# Edits to an antibody Fv against a TNase-like domain

The starting design is an antibody Fv that sits across a helix and the adjoining C-terminal loop of its target, a TNase-like domain-containing protein from Gammaproteobacteria. All structures and binding outcomes here are computed predictions, and none comes from an experiment.

Target sequence: MTDYHHYRCHVSRVVDGDTVDLVVDLGFRISIDVRVRLAGIDAPERYTEDGKKATARMNELASGITSVRTEKTGKYGRWLATLHDRDGRDINALLVEEGHARLWR

Starting design: VH: EVQLVQSGAEVKKPGASVKVSCKASGYTFTSFYIHWVRQAPGQGLEWIGGITPRDGYAFYRRKFQGRVTMTADTSTSTVYMELSSLRSEDTAVYYCARRLGPNSVSWAYWGQGTLVTVSS VL: DVQVTQSPSSLSASVGDRVTITCRSSISLSTYYGFDALSWYLHKPGKAPQLLIYEGSNRASGVPDRFSGSGSGTDFTLTISSLQPEDFATYYCQQTFGTERTFGQGTKVEIK

Predicted structure:
């Protein structure tokens, strides 16, 4: 079943542990550039030691990220999103499991 | 079905290292994180860290950073936890544990425990 | 750093009693996904810990009906409606909301 809010993508830039820039494929040779915040999680401040570790981990994962499910527009106009890799792993959940982010409301 | 079987009890002197194994069976080894927990005598449960066997990525509670190393061997479906610079307060039963499901945050499957005793 | 504190540290009870154990978190454990990131475990000496309750209130497979989890946010309760001989053990809550997995200090339930 195709989900209206689920798109193929690739990461063009890692901003920090819970924020990335994506190129999102909308089909029909249409792609958009969008900055997303990973829904439901909160990574440490990017300039802290823990935040640098979270950013580094996201950089390691980035080339494997192949799809995004968009949730809603967050504060300041960024989309809240869940990222998946080619094997279907939920990247938001992975970062929490590995201690690079905490769950968030 | 799902089983986690740990190596036997160890007696070590302060300053030494110990390496405890956790052999998994009954599921796809690379699909689940393995966590390690310990309980010192008279104390509660304490999380140490975990590892994903898929790529060998390990993550540790800050308290143990620098003293603990976790590794995985996919050919034997075994995870190892090594704790170095042992002190008497590291005497504990060490458990490996697996999550209930691929995206669960709770741990349903546990090894039988390995007693590590650190004494002079 | 997310802290959880259990109360009481120990209690004595008789078979058939209703037992209530509380777990309080330093921050809300309610998640974006609509569950609470809190679990309850039972632990007996010489045995591995056993998952009782996950996601705040869900009973794990094979756990008897007498165990229930309730509460949300910062305050959680494990209730044993009618204590049985096999329930004398130490009970732990665990939060998995933060970046480290922390357990409460435990509540030992002893036979009176």
């Amino acid at each position: 079943m195709t989900d209206y809010h689920h798109y193929r993508c690739h990461v063009s830039r890692v901003v920090d542990g819970d924020t990335v820039d994506l190129v999102v494929d909308l089909g029909f040779r249409i792609s958009i550039d969008v900055r997303v915040r990973l829904a439901g999680i909160d990574a440490p401040e990017r300039y802290t030691e823990d935040g640098k570790k979270a950013t580094a981990r996201m950089n390691e994962l980035a080339s494997g990220i192949t799809s995004v499910r968009t949730e809603k527009t967050g504060k300041y106009g960024r989309w809240l999103a869940t990222l998946h890799d080619r094997d279907g792993r939920d990247i938001n959940a992975l970062l929490v499991e590995e201690g690079h982010a905490r769950l968030w409301r | 079905e799902v089983q986690l079987v740990q190596s036997g009890a160890e007696v070590k002197k302060p300053g030494a290292s110990v390496k405890v194994s956790c052999k998994a069976s009954g599921y796809t080894f690379t699909s689940f994180y393995i966590h390690w927990v310990r309980q010192a005598p008279g104390q509660g449960l304490e999380w140490i860290g975990g590892i994903t066997p898929r790529d060998g990525y390990a993550f540790y509670r800050r308290k143990f950073q620098g003293r603990v190393t976790m590794t995985a061997d996919t050919s034997t479906s075994t995870v190892y936890m090594e704790l170095s610079s042992l002190r008497s307060e590291d005497t504990a039963v060490y458990y490996c544990a697996r999550r209930l499901g691929p995206n669960s945050v709770s741990w349903a499957y546990w090894g039988q425990g390995t007693l590590v005793t650190v004494s002079s | 750093d997310v802290q959880v504190t259990q109360s009481p540290s120990s209690l004595s009870a008789s078979v058939g009693d209703r037992v209530t154990i509380t777990c309080r978190s330093s921050i809300s454990l309610s998640t974006y996904y609509g569950f609470d990131a809190l679990s309850w475990y039972l632990h007996k000496p010489g045995k591995a810990p056993q998952l009782l309750i996950y996601e705040g209130s869900n009973r794990a497979s094979g756990v008897p009906d007498r165990f229930s989890g309730s509460g949300s946010g910062t305050d959680f309760t494990l209730t044993i409606s009618s204590l049985q001989p096999e329930d004398f053990a130490t009970y732990y809550c665990q939060q998995t909301f933060g970046t480290e997995r922390t357990f409460g200090q435990g509540t030992k339930v002893e036979i009176k």

Numbering runs sequentially along each chain, without an antibody scheme.

The heavy chain gathers around target E97 and E98 at the end of the helix. Heavy H35 and R99 make polar contacts with E97, while heavy Y33 and F59 lie against both glutamates. CDR-H2 also reaches target R57, D87, R89 and H100. The light chain follows the terminal loop, where light F97 and Y32 form backbone hydrogen bonds with target L103 and W104, respectively.

## Heavy R54Y

Heavy R54Y, in CDR-H2, is predicted to improve binding greatly. The arginine forms a salt bridge with target D87 but brings its positive charge close to target R89. Tyrosine rests against the same loop residues and hydrogen-bonds to D87, so it probably relieves the repulsion while still offering the aspartate a partner. This mutant becomes the baseline.

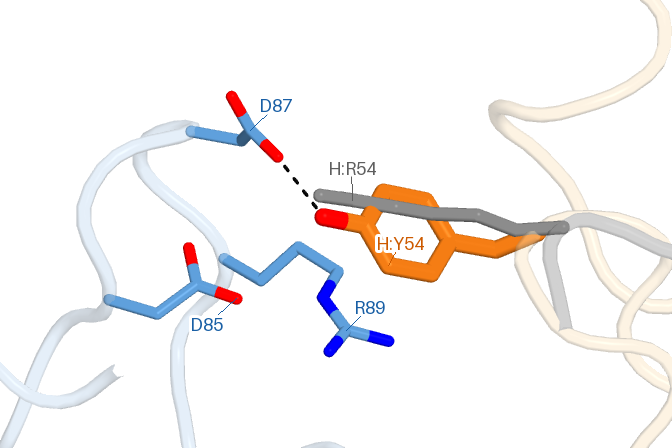
Heavy R54Y, with the old side chain in gray, the new one in orange and target D85, D87 and R89 in blue. Only one of the repeated predictions is pictured each time, with dashes for its possible hydrogen bonds; the description keeps to bonds found in a majority of the models.

## Heavy Y33I and light T99R

Predicted affinity rises with heavy Y33I and light T99R together. In CDR-H1, isoleucine stays against target E97 but gives up the tyrosine's contacts with target E98, which now accepts a hydrogen bond from heavy T52. In CDR-L3, arginine keeps the threonine's contacts with target G99, A101 and R102, extends to P44 and H100, and forms a salt bridge with D50. That reach could explain the gain, although the effects of the two edits are not separated. Both enter the baseline.

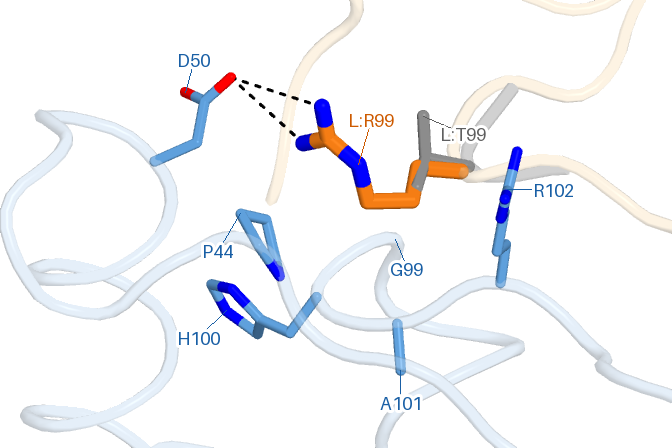
Light T99R with target P44, D50 and G99 through R102.

## Heavy Y54F and heavy F59L

The calculation strongly disfavors heavy Y54F with heavy F59L. The mutant cannot be placed reliably on the target, so its contacts are unknown. These CDR-H2 edits remove the hydroxyl that bonds to target D87 and the ring that covers target E97 and E98, and either loss could matter. The baseline stands.

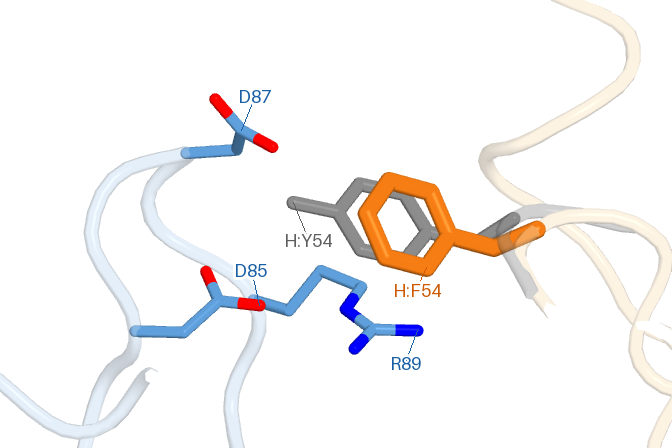
Heavy Y54F with target D85, D87 and R89.

## Light R101W

Light R101W leaves predicted affinity about where it is. The CDR-L3 arginine donates hydrogen bonds to the backbone of target V96 and E97, whereas tryptophan lays its ring against those residues. Packing seems to compensate for the lost bonds without adding more, and the baseline keeps arginine.

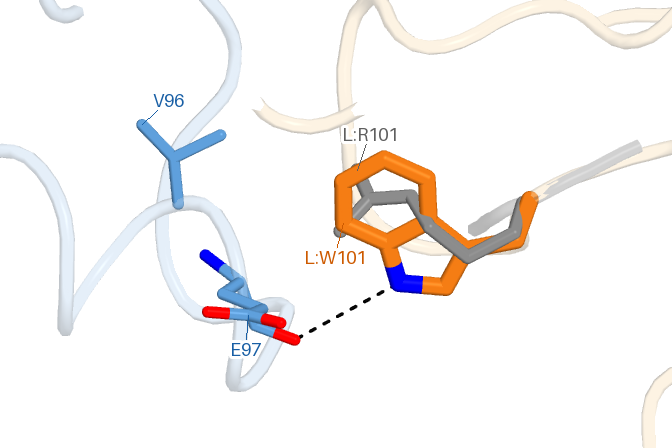
Light R101W beside target V96 and E97.

## Light R99K

With light R99K, predicted affinity falls sharply. Lysine preserves the salt bridge to target D50 and the contact with target G99, but lacks the arginine's packing on P44, H100, A101 and R102. Light Y32 also parts from target R105. Charge alone appears insufficient here, perhaps because the flat guanidinium group covers a surface that a lysine cannot. Arginine stays.

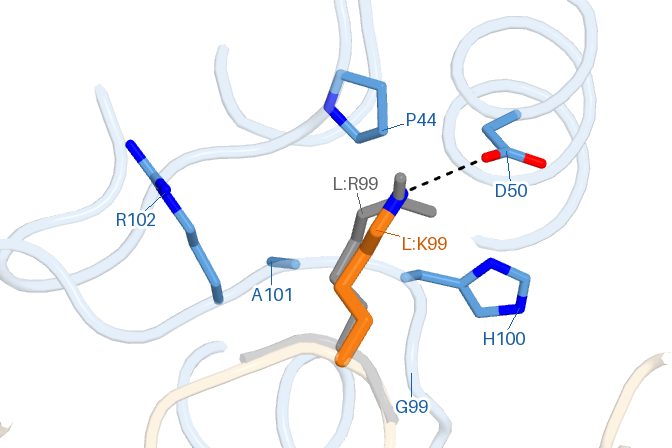
Light R99K with target P44, D50 and G99 through R102.

## Heavy H35Y and heavy Y54F

Combining heavy H35Y with heavy Y54F is computed to be highly unfavorable. In CDR-H1, histidine both packs against and hydrogen-bonds to target E97, while the bulkier tyrosine bonds only to its backbone. Heavy F54, with no hydroxyl, leaves target D87 and lies against target R89 and L94. The Fv also shifts on the target. Crowding at one site or the lost bond at the other could be responsible, and neither edit is kept.

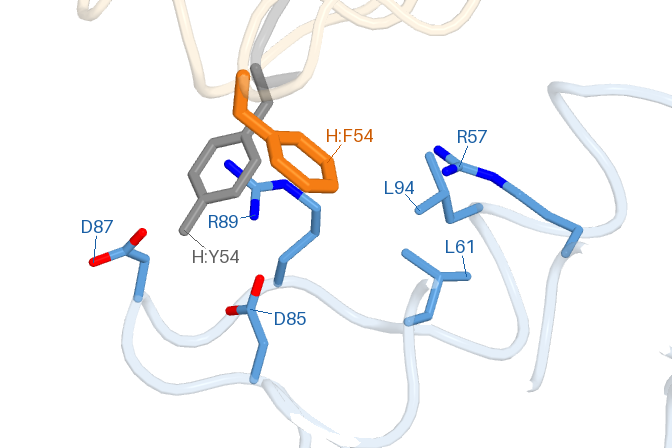
Heavy Y54F among target residues including D87, R89 and L94.

## Light Y32K and light T96Y

Light Y32K paired with light T96Y is predicted to impair binding severely. The CDR-L1 tyrosine spans target A39, G40 and R105 and makes a backbone bond with target W104, but lysine retains only the G40 contact. In CDR-L3, light T96 merely grazes target V96 and L103, and its replacement does no more than brush L103. Heavy R99 also loses its packing against target E97. Removing the CDR-L1 ring looks the likelier cause, though the pair cannot establish that. The baseline is unchanged.

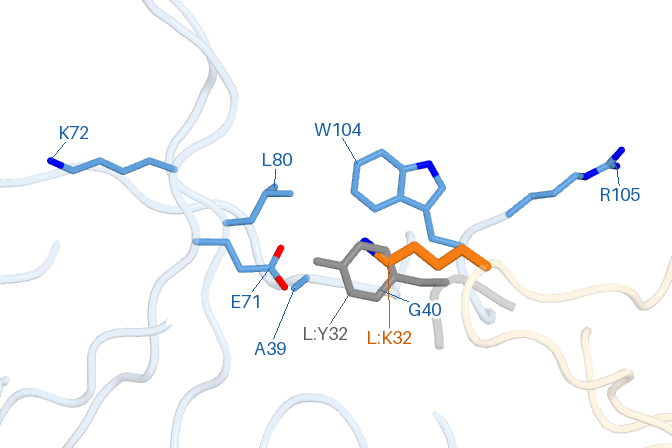
Light Y32K with target residues including A39, G40, W104 and R105.

## Heavy H35Y and heavy R99Y

The mutant carrying heavy H35Y and heavy R99Y is strongly disfavored by the calculation. In the baseline, the histidine hydrogen-bonds to target E97 and the CDR-H3 arginine pairs with its charge. No dependable arrangement emerges for the mutant, so one can only infer that two bulky, neutral rings suit this glutamate poorly. Both edits are dropped.

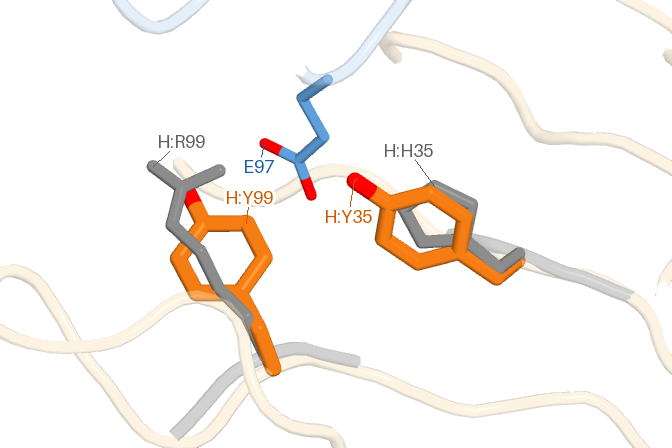
Heavy R99Y and heavy H35Y laid onto the baseline pose, with target E97.

## Light T31V

Predicted affinity falls steeply with light T31V. Valine is nearly the same shape as this CDR-L1 threonine and touches target L103 just as it does, so the direct contact does not explain the result. Next door, however, light Y32 loses target A39 and G40. The threonine hydroxyl may help hold the loop so that the ring is seated, and threonine is retained.

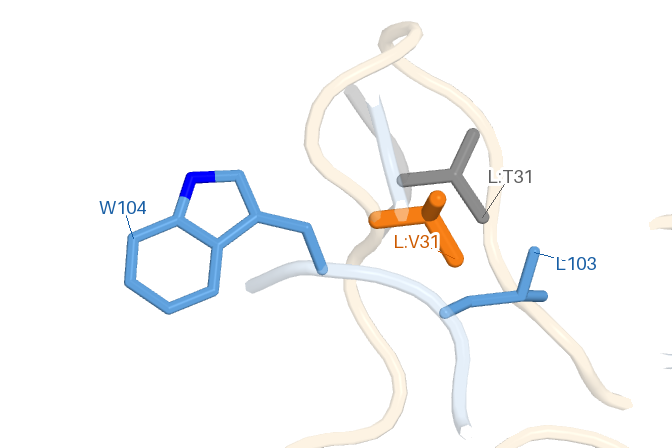
Light T31V beside target L103 and W104.

## Heavy T52R

Heavy T52R is computed to be roughly neutral. This CDR-H2 position trades its hydrogen bond to target E98 for a salt bridge with target D85 and packing on L94. The arginine also comes near the positive charges of target R57 and R89, and heavy Y54 no longer packs against target D87. Gains and costs seem to cancel, so the baseline keeps threonine.

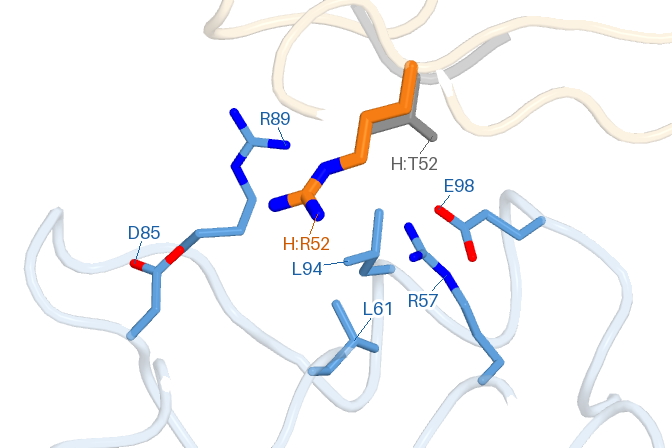
Heavy T52R with target R57, L61, D85, R89, L94 and E98.

## Heavy V105F

The calculation favors heavy V105F. Valine at this CDR-H3 position makes no lasting contact, whereas phenylalanine reaches target A93, V96 and E97 on the helix and L103 on the loop. Heavy I33 also picks up target L94, while packing is lost between heavy R99 and target E97 and between light R99 and target H100. Covering this largely nonpolar patch probably outweighs those losses. The edit joins the baseline.

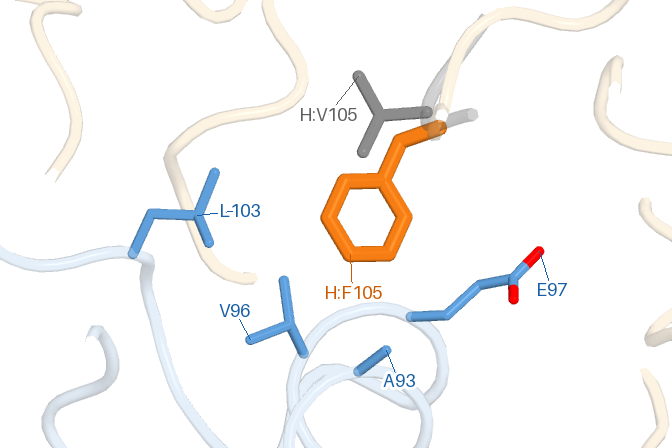
Heavy V105F with target A93, V96, E97 and L103.

## Light G98L

Light G98L is predicted to impair binding greatly. The CDR-L3 glycine only skims target V96, A101 and R102. Leucine packs against R102, and light R99 gains target E98, but other contacts suffer. Heavy framework residue R62 loses its salt bridge to target D50, light Y32 loses packing on target A39 and E71, and heavy D55 approaches the like charge of target E60. Making room for leucine apparently disturbs the wider interface, so glycine stays.

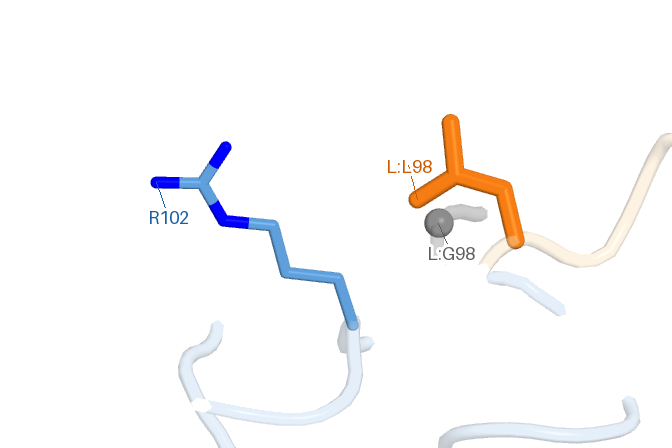
Light G98L beside target R102.

## Heavy Y57W and light S30G

Heavy Y57W together with light S30G is computed to be very unfavorable. In CDR-H2, tryptophan keeps the tyrosine's contacts with target R57 and H100, including the hydrogen bond, but exchanges target E98 for E60. In CDR-L1, glycine gives up the serine's faint contact with target R105. Light Y32 replaces light T31 against target L103, losing its contact with target A39 and its hydrogen bond to E71, while heavy R99 regains packing on target E97. A loosened CDR-L1 and the larger heavy-chain ring are both plausible causes. Neither edit is carried forward.

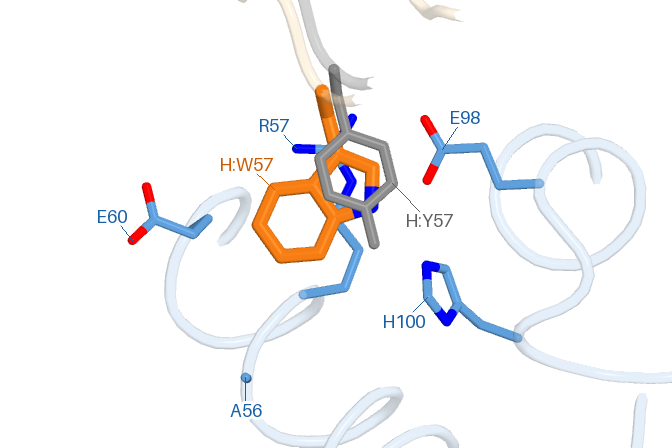
Heavy Y57W with target A56, R57, E60, E98 and H100.

## Heavy D55S

Predicted affinity falls with heavy D55S. The CDR-H2 aspartate forms a salt bridge with target R57, which the shorter, neutral serine hardly reaches. Heavy Y54 also lets go of target D87, and heavy I33 of target L94, suggesting that the charge pair helps position nearby residues. The baseline retains aspartate.

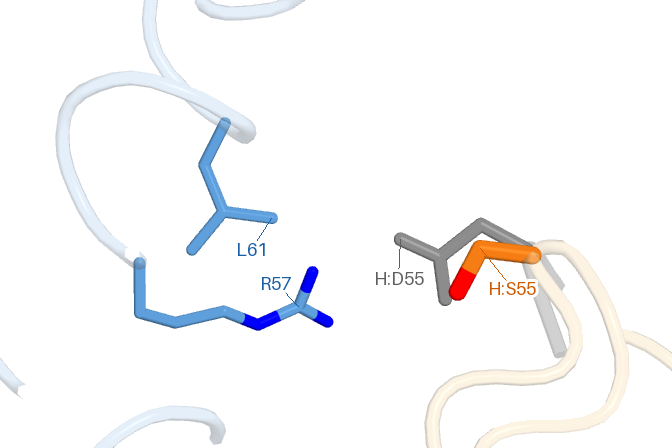
Heavy D55S beside target R57 and L61.

## Heavy R99N

Heavy R99N is heavily disfavored by the calculation. Asparagine has neither the length nor the charge to maintain the arginine's salt bridge, and it scarcely meets target E97. The Fv settles differently, and heavy Y54 loses its hold on target D87. This single edit suggests that the salt bridge anchors the heavy chain, and arginine remains.

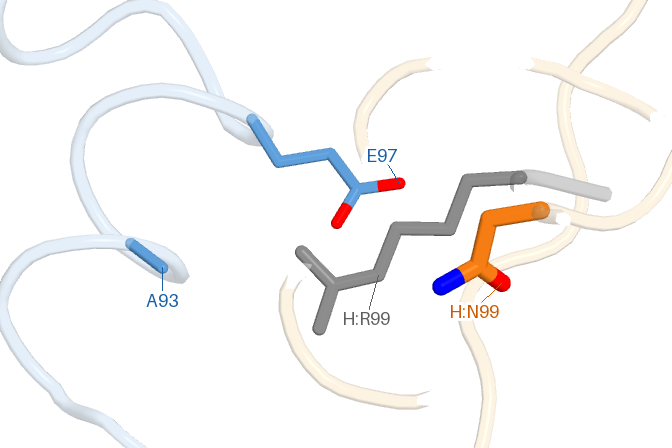
Heavy R99N with target A93 and E97.

## Light T31S

Light T31S makes little difference to predicted binding. Serine only grazes target L103 and W104, where threonine packs against L103, but light F35 now meets that leucine. Heavy I33 loses target L94. Set beside the valine mutant, this suggests that the threonine's hydroxyl matters more than its methyl group. The edit is not adopted.

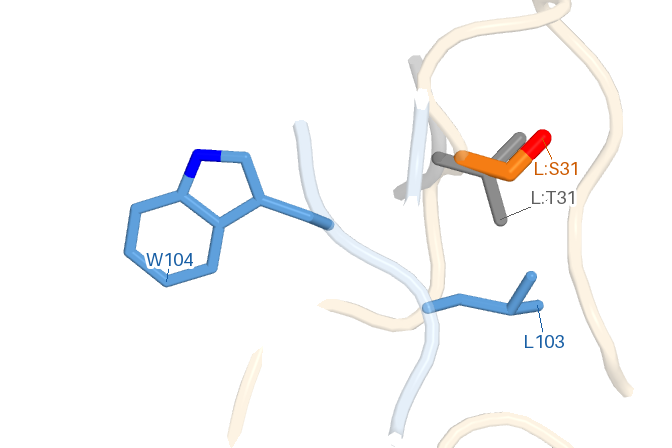
Light T31S beside target L103 and W104.

## Light Y33N and light G98D

Light Y33N with light G98D is predicted to impair binding. The CDR-L1 tyrosine rests on target G40 and the CDR-L3 glycine lies close to target V96, A101 and R102, but neither replacement makes a persistent contact. Light R99 also loses target P44. The missing ring, a disturbed CDR-L3 or both may account for the result, and the baseline stands.

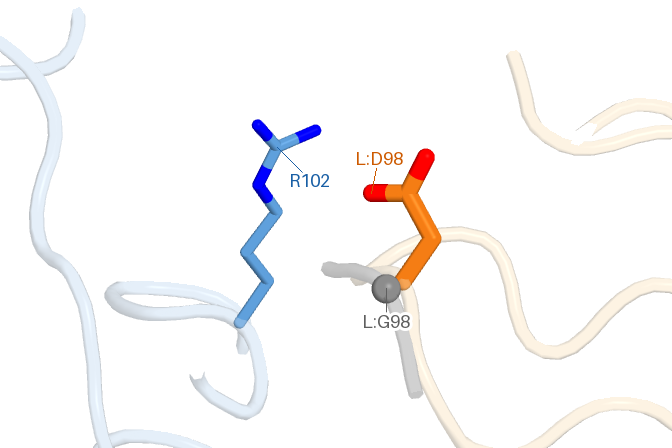
Light G98D beside target R102.

## The final design and what the target wants

The best design of the series carries heavy Y33I, R54Y and V105F with light T99R. It is predicted to bind far better than the start, and its interface is modelled with confidence.

Final design: VH: EVQLVQSGAEVKKPGASVKVSCKASGYTFTSFIIHWVRQAPGQGLEWIGGITPYDGYAFYRRKFQGRVTMTADTSTSTVYMELSSLRSEDTAVYYCARRLGPNSFSWAYWGQGTLVTVSS VL: DVQVTQSPSSLSASVGDRVTITCRSSISLSTYYGFDALSWYLHKPGKAPQLLIYEGSNRASGVPDRFSGSGSGTDFTLTISSLQPEDFATYYCQQTFGRERTFGQGTKVEIK

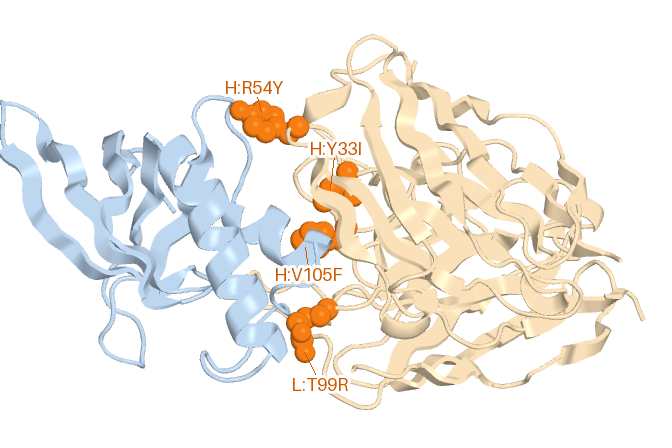
The whole final complex, with the target in pale blue, the binder in pale orange and side chains that differ from the start as orange spheres.

The predictions favor an interface centered on target E97, with a long, positive side chain at heavy 99 and a compact hydrogen-bonding partner at heavy 35. Heavy I33 and F59 pack around that glutamate, and an aromatic ring at heavy 105 covers the neighboring patch of target A93, V96 and L103. In CDR-H2, the calculation prefers tyrosine at heavy 54, neutral yet able to donate a hydrogen bond where target D87 adjoins R89, and an acid at heavy 55 facing target R57.

Along the terminal loop, the predictions favor arginine at light 99, which supplies both broad packing and a charge for target D50. They also favor a small hydroxyl-bearing residue at light 31 and glycine at light 98, beside the aromatics at light 32 and 97 whose backbones pair with the target's. Light 101 and heavy 52 each tolerate the very different side chain tried there, without benefit.

The changes to avoid, by these calculations, are removing the charged partners of target E97 and R57, adding bulk at light 98 and unseating light Y32. Even conservative edits deserve caution, since lysine at light 99 and valine at light 31 each carry a large predicted cost.